# Mutations in a nanobody designed against a bacterial response regulator

Target, a bacterial response regulator: MTRILLVDDDELVRYALAKALRRAGHEVLEAASGEGVPARVEAESIEILITDLVMPDQEGIGLIRELRAVSATLPIIAISGGGRVSGEQYLRMAARLGADATLAKPFDHKELLALVARLAAARD

Starting nanobody (VHH): EVQLVESGGGLVQTGDSLRLSCAASGSDFDDSQMAWFRQAPGKQRELVARVAADGFPSYADFAKVRFTISRDTAKQTVYLQMSSLRPEDTAVYYCAVLENAYRYWGQGTQVTVSS

Predicted starting complex, target first:
């Protein structure tokens, strides 16, 4: 069981991912934007962050750097913000700047669950 | 095949400085993060510092003041400058490449700090 903060501005996607994660036995907290997330990670003892790249070149990337400025250890999974041609470049940038894993939409929920399990085990 | 080779460990006295180096080969790691971990006798391996592909460093709390991580991307090398060393810094120090939830580890280099 892992305390996860899931950041995604798309209500339907966030609901579906949170449901899948909770069914796998995780405790899931949700946010619709990156605002205030660094403070919540500490205050709520978040163990893994999953974030969508809401504005692929701004909000999600900026959040990753903010988190790395205050935490070397927090596992971060970045999820692609859309089907634009540049989507893979934004995932590459997220990885370059501090994300531990990236995942392009669309994905099978089992892929996300596998990444969470791997990162939870790697904390050890 | 990925290889990581640490060097620069040794026996030093309390208060000394030491610089660790780690050369990575067998793949292009320009887009990967690199890190130093350590494992003291009887303890779990713990992160010391990581450095992003663009050179941005992040530190564990115990390392923030006394240690500096850096990388030379052209040489595929990561460094850890350690200063004001204390006996509790005694450990095997491991270099790592962090890639999409995987860790590639070096063999480790021993650092021993005597009182």
């Amino acid at each position: 069981m892992t305390r996860i903060l899931l950041v995604d501005d798309d209500e339907l996607v966030r609901y579906a991912l949170a449901k899948a994660l909770r069914r796998a036995g995780h405790e899931v907290l949700e946010a619709a934007s990156g605002e205030g997330v660094p403070a919540r990670v500490e205050a709520e003892s978040i163990e893994i962050l999953i974030t969508d790249l809401v504005m692929p070149d701004q909000e999600g990337i900026g959040l990753i750097r903010e988190l790395r400025a205050v935490s070397a250890t927090l596992p971060i999974i970045a999820i692609s913000g859309g089907g634009r041609v540049s989507g893979e470049q934004y995932l590459r940038m997220a990885a370059r700047l501090g994300a531990d894993a990236t995942l392009a939409k669309p994905f099978d929920h089992k892929e996300l669950l596998a990444l969470v399990a791997r990162l939870a085990a790697a904390r050890d | 095949e990925v290889q990581l080779v640490e060097s620069g460990g040794g026996l030093v006295q309390t208060g000394d400085s030491l610089r660790l180096s780690c050369a990575a080969s067998g793949s292009d790691f320009d887009d990967s993060q690199m890190a130093w971990f350590r494992q003291a006798p009887g303890k779990q391996r713990e992160l010391v510092a990581r450095v992003a592909a663009d050179g941005f460093p992040s530190y564990a709390d115990f390392a923030k003041v006394r240690f500096t991580i850096s990388r030379d991307t052209a040489k595929q090398t990561v460094y850890l400058q350690m200063s004001s060393l204390r006996p509790e810094d005694t450990a095997v120090y491991y270099c790592a490449v962090l890639e999409n939830a995987y860790r590639y580890w070096g063999q480790g280099t021993q650092v021993t700090v005597s009182s």

The site combined an arginine-rich helical surface (target R65, R68, R92, R96 and R118) with nonpolar L97 and loops around A72 and D100. The nanobody met it with all three CDRs and framework residue L47. Residues are numbered sequentially along each chain, without an antibody numbering scheme.

All structures and binding outcomes here were computed, not measured. Each design was compared with its parent, the best design up to that point.

## D to S at position 54

In the binder's CDR2, D54 formed a salt bridge with target R65 and lay against L97. With serine there, computed binding went down sharply. S54 hydrogen-bonded to the target's R96 backbone instead, and binder D31 stopped packing against R96. A neutral side chain probably could not replace the charge pairing.

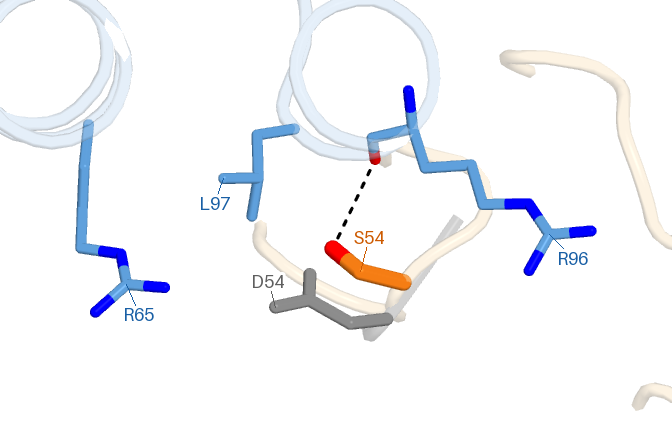
Position 54, D to S, with the old side chain in gray, the new one in orange and target R65, R96 and L97 in blue. The close-ups each come from a single predicted structure, whose polar contacts are dashed; the description keeps to bonds found in a majority of the models.

## A to D at position 52 and F to Y at position 56

Both mutations fell in CDR2, where A52 touched target L97 and F56 rested on R65, R68 and A69. Predicted affinity was far lower, and no reliable pose emerged. A carboxylate beside leucine may have been costly, but the added tyrosine hydroxyl could also have contributed.

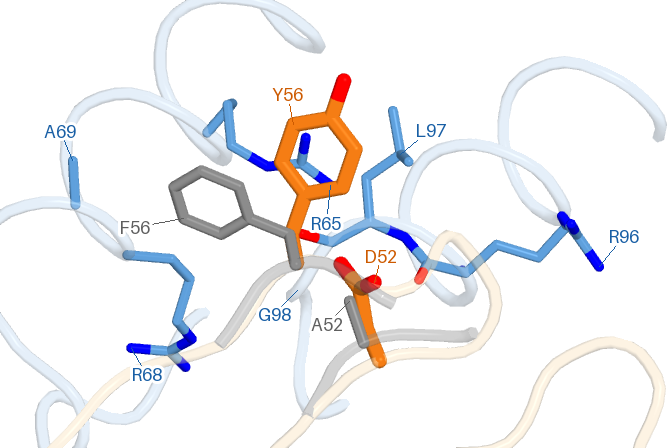
A to D at 52 and F to Y at 56, overlaid on the parent's pose with target R65, R68, A69 and L97.

## Y to S at position 102

The ring of Y102, in CDR3, lay against target R118. The serine design was predicted to bind more weakly. S102 hydrogen-bonded to R118, but binder A101 lost its packing on that arginine, D54 left target L97, and D31 lost its salt bridge to target R92. A small neutral group apparently offered R118 less than the ring had.

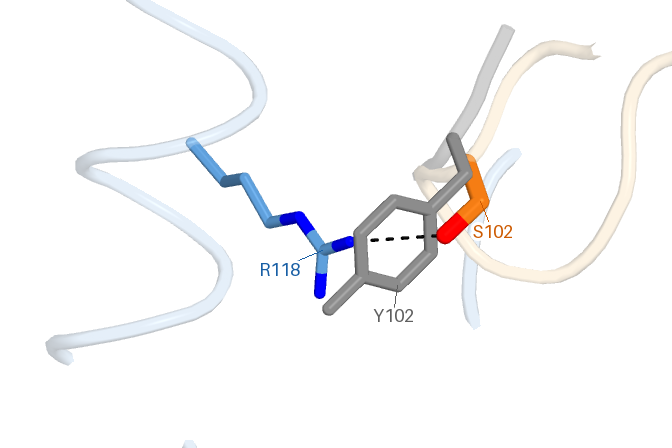
Position 102, Y to S, with target R118.

## N to S at position 100

Binder N100, in CDR3, hydrogen-bonded to the backbone of target T102. Serine had a strongly negative predicted effect, and the complex could not be modelled with confidence. The shorter side chain may have failed to reach that backbone.

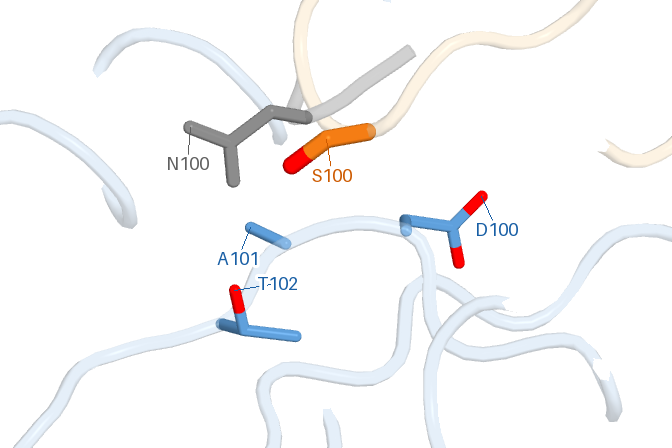
Binder position 100, N to S, with target D100, A101 and T102.

## F to N at position 56 and R to W at position 103

Binder F56 covered target R65, R68 and A69, whereas R103, in CDR3, only grazed target A122. Computed binding went up, and this design became the parent. N56 made only marginal contact with R65 and W103 had no consistent partner, although binder L98 now packed against target D100. These contacts did not readily explain the gain, and this comparison could not apportion it between the mutations.

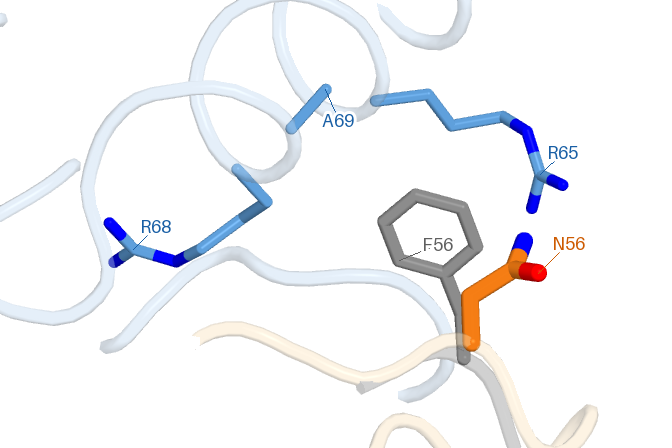
Position 56, F to N, with target R65, R68 and A69.

## D to S at position 54 and L to I at position 98

In the new parent, D54 still paired with target R65 and touched L97, while L98 in CDR3 met target D100. Predicted binding was much weaker. I98 kept its contact, S54 made a backbone hydrogen bond with target R96, and binder Q33 traded its bond to A95 for bonds to target G98 and D100. Since serine alone had behaved similarly, the missing R65 salt bridge was the likelier cause.

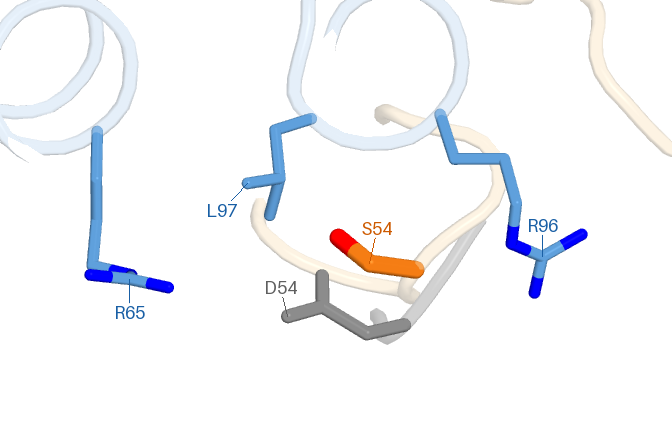
Position 54, D to S, with target R65, R96 and L97.

## D to E at position 54 and A to T at position 101

This design lengthened the binder's partner for target R65 and also changed binder A101, which touched target L119 and shared a backbone hydrogen bond with D100. Computed binding fell steeply, with no dependable pose. Glutamate may have misplaced the charge, or branched threonine may have crowded the backbone pairing.

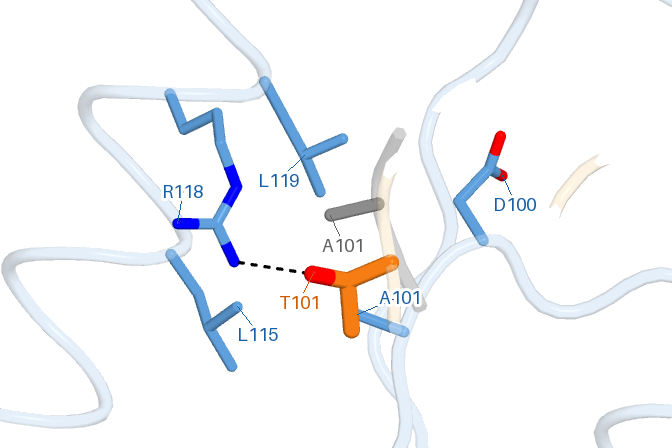
Binder position 101, A to T, with target D100, R118 and L119.

## Q to I at position 33

Q33, in CDR1, hydrogen-bonded to the backbone of target A95 and A99 and lay against G98. With isoleucine, predicted affinity was much lower. The nanobody adopted a different pose, with I33 against target Y15. Isoleucine has no polar side-chain groups, so the original pose probably lost an anchor.

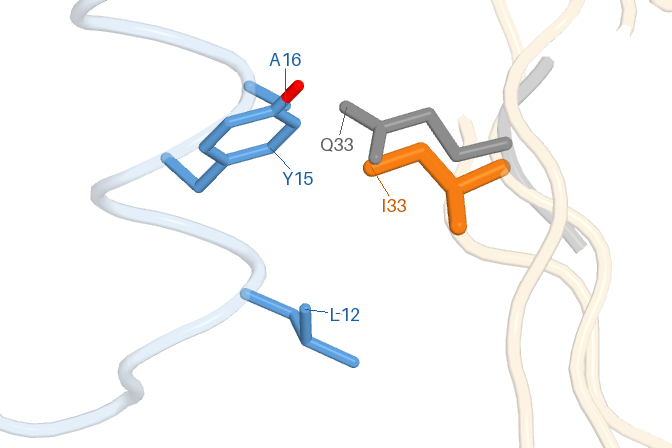
Position 33, Q to I, with the parent overlaid on the variant's pose near target L12, Y15 and A16.

## S to P at position 58

S58, in CDR2, hydrogen-bonded to the backbone of target R68 and touched A72. The predicted effect of proline was large and negative. P58 had no stable contact with the target. Proline cannot donate a hydrogen bond and may also have distorted the binder's backbone.

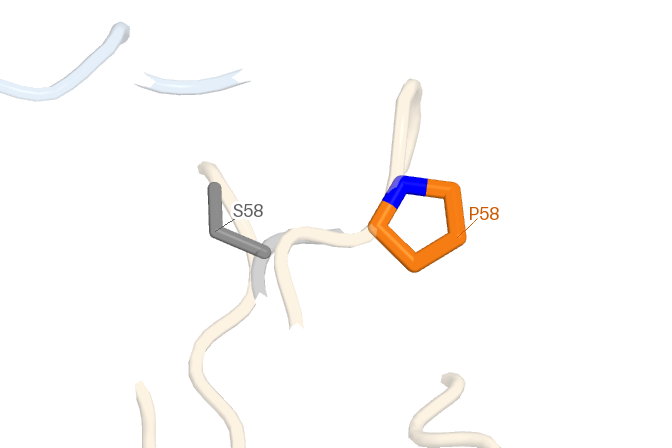
Position 58, S to P, with the parent overlaid on the variant's pose and no target residue drawn.

## D to P at position 54 and Y to I at position 102

Binder D54 and Y102 engaged target R65 and R118, respectively. Replacing both gave far weaker predicted binding and no trustworthy pose. Losing the aspartate fitted the earlier results at position 54, although the substitutions were not tested separately.

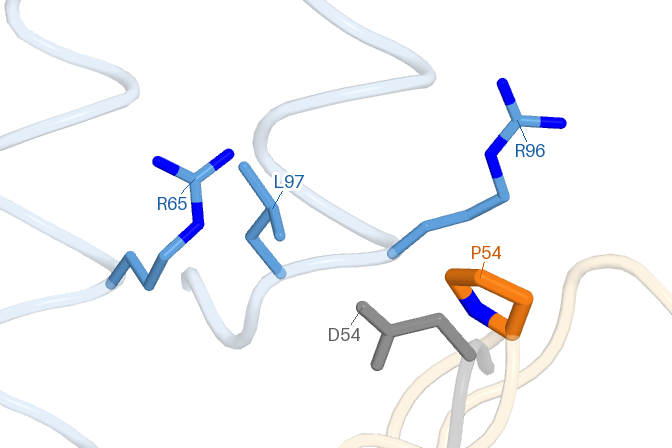
Position 54, D to P, with target R65, R96 and L97.

## D to S at position 31 and Y to F at position 102

D31, in CDR1, formed a salt bridge with target R96, and binder Y102 leaned on R118. Computed binding went down. F102 preserved the ring contact, while S31 touched R96 without pairing with its charge. The lost salt bridge was a plausible cause, though the missing tyrosine hydroxyl could not be excluded.

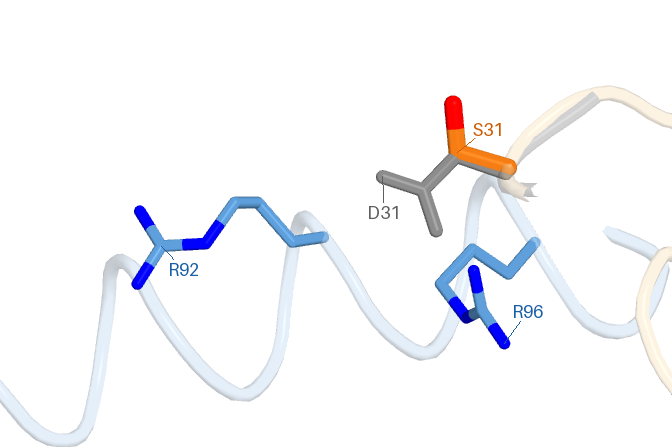
Position 31, D to S, with target R92 and R96.

## D to L at position 31 and R to Y at position 50

Besides the D31 salt bridge to target R96, this design altered R50 in CDR2. That arginine paired with target D100, hydrogen-bonded to the A72 backbone, and packed against A72 and the like-charged R68. The design was predicted to bind far more weakly, and its pose was uncertain. Both mutations removed charge partners, so either could have been responsible.

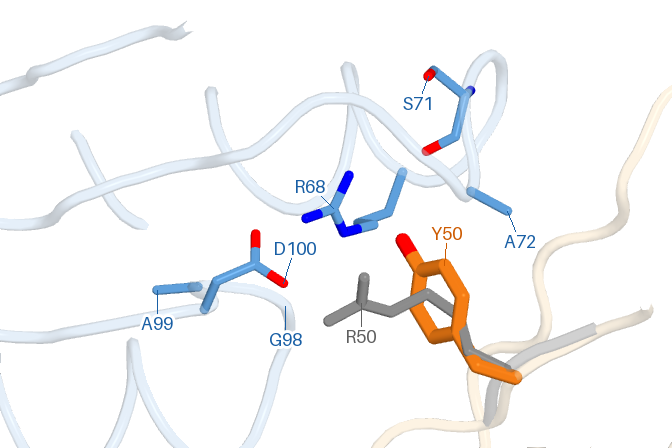
Position 50, R to Y, overlaid on the parent's pose with target R68, A72 and D100.

## S to Q at position 58 and Y to F at position 59

In CDR2, S58 bonded to the target's R68 backbone, while Y59 only brushed target A72. Predicted affinity dropped greatly, and no convincing pose was found. Together with the proline result, this suggested that position 58 suited a small hydrogen-bond donor, although F59 might have contributed.

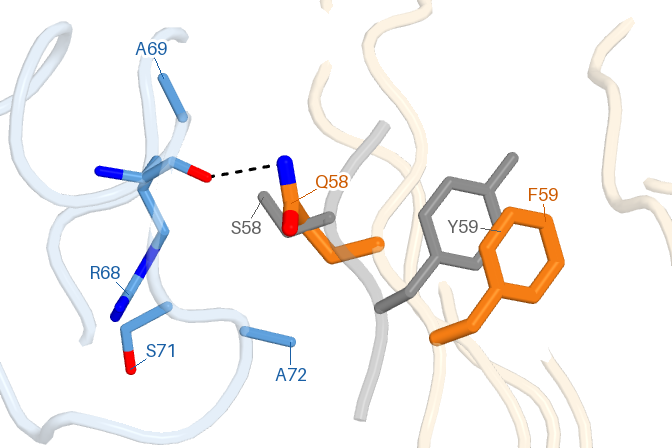
S to Q at 58 and Y to F at 59, with target R68, A69, S71 and A72.

## Y to D at position 102

Here the binder ring resting on target R118 was exchanged for a carboxylate. Predicted binding was essentially unchanged, and the parent was kept. D102 formed a salt bridge with R118, which apparently offset the lost packing as serine's hydrogen bond had not.

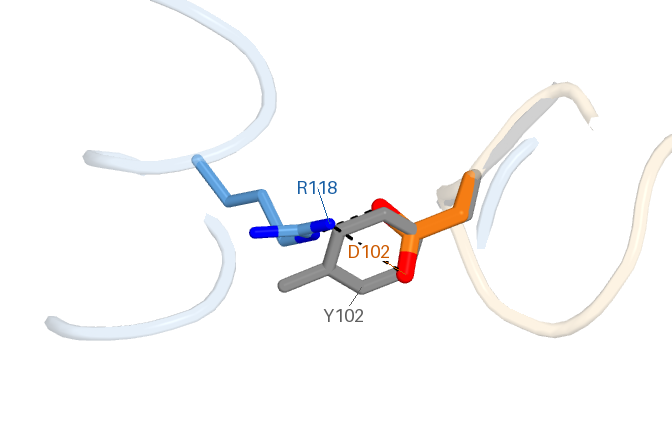
Position 102, Y to D, with target R118.

## N to F at position 56

Binder N56 scarcely reached target R65. This mutation restored the starting phenylalanine while retaining W103. The design was predicted to bind more tightly and became the parent. F56 again covered target R65, R68 and A69, where a ring could lie against alanine and the nonpolar stems of the arginines. The earlier gain therefore appeared to have come from W103, despite N56.

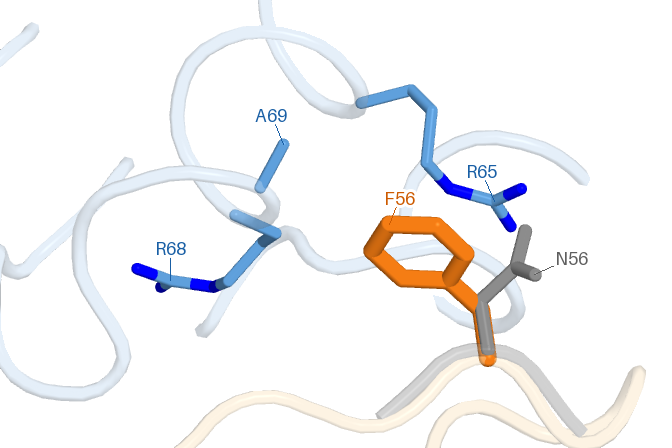
Position 56, N to F, with target R65, R68 and A69.

## Q to Y at position 33

Binder Q33 still bonded to the backbone of target A95 and A99. With tyrosine, computed binding went down markedly. Y33 packed against target L97 and G98 without those bonds. Binder A52 and D54 lost contact with L97, and R50 lost its packing on target R68, although binder A101 gained a backbone hydrogen bond to R118. As with isoleucine, packing seemed a poor substitute for glutamine's amide.

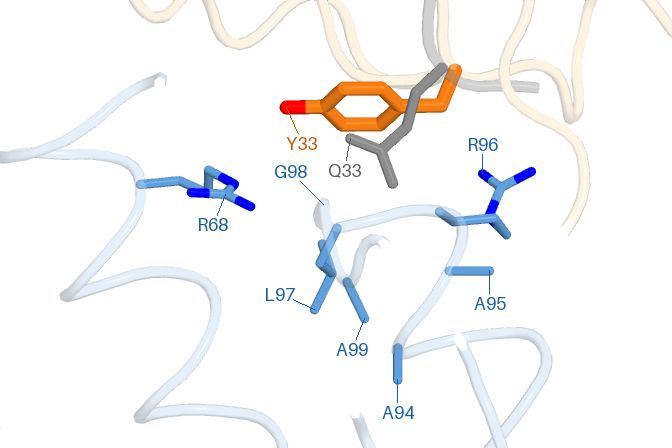
Position 33, Q to Y, with target A95, L97, G98 and A99.

## D to E at position 31

Binder D31 was paired with target R96. Lengthening it to glutamate left predicted affinity about the same, so the parent stayed. E31 formed salt bridges with both R92 and R96, and binder A101 gained a backbone hydrogen bond to target R118. Retaining the charge probably sufficed, and the added contacts brought no clear benefit.

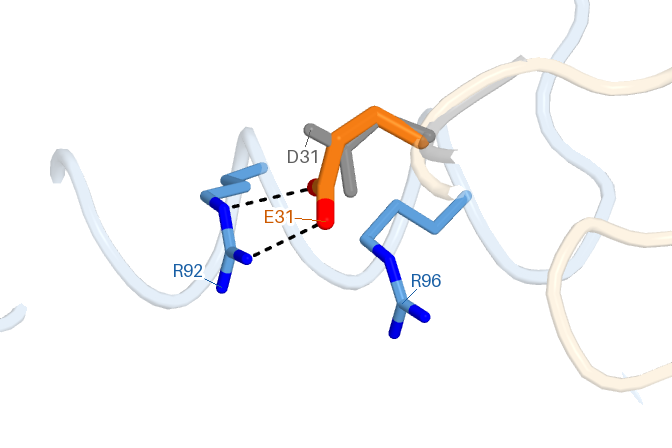
Position 31, D to E, with target R92 and R96.

## A to E at position 53

A53, in CDR2, sat against target R96, and their backbones were hydrogen-bonded. The predicted effect of glutamate was strongly negative, and no pose was well supported. Despite the nearby arginines, this close backbone contact may have left no room for a long, charged side chain.

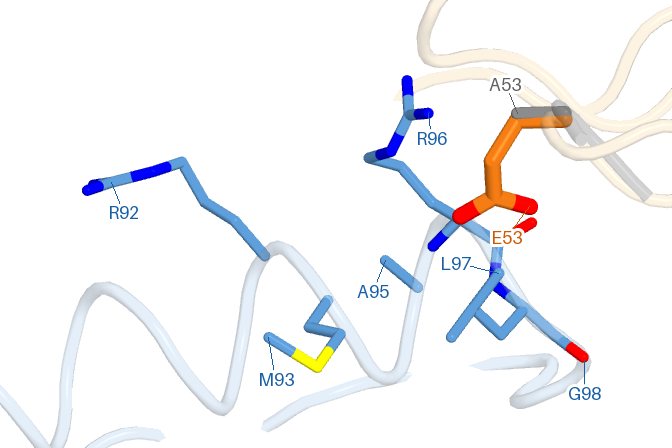
Position 53, A to E, overlaid on the parent's pose with target R92, R96 and L97.

## The final design

The best design overall: EVQLVESGGGLVQTGDSLRLSCAASGSDFDDSQMAWFRQAPGKQRELVARVAADGFPSYADFAKVRFTISRDTAKQTVYLQMSSLRPEDTAVYYCAVLENAYWYWGQGTQVTVSS

It differed from the start only by R to W at position 103, yet its predicted binding was far stronger and its interface was modelled with confidence. Binder L98 now touched target D100, and framework Q44 hydrogen-bonded to the target's D124 backbone. W103 itself had no steady contact, so its effect was presumably indirect, perhaps through CDR3 shape or one less positive charge near an arginine-rich surface.

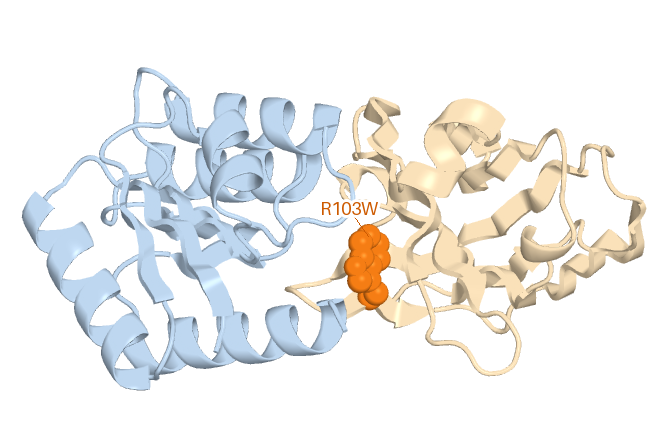
The final complex, with the target in pale blue, the binder in pale orange and the side chain that differs from the start as orange spheres.

## What the predictions favored

The predictions favored acidic binder residues facing the target's arginines: aspartate at 54 for R65, and aspartate or glutamate at 31 for R96. Target R118 was served about equally by tyrosine or aspartate at 102. Phenylalanine at 56 suited the surface of target R65, R68 and A69, and tryptophan was preferred to arginine at 103.

Binder Q33, S58 and N100 supplied hydrogen bonds to the target backbone, and every design that replaced one had much weaker predicted binding. Alanine was favored at binder 53. Binder A52, A101 and R50, the last paired with target D100, also appeared worth keeping, although they were changed only alongside other residues. The changes to avoid were removing salt bridges, trading backbone hydrogen bonds for nonpolar bulk, and placing long or charged side chains where an alanine lay close against the target.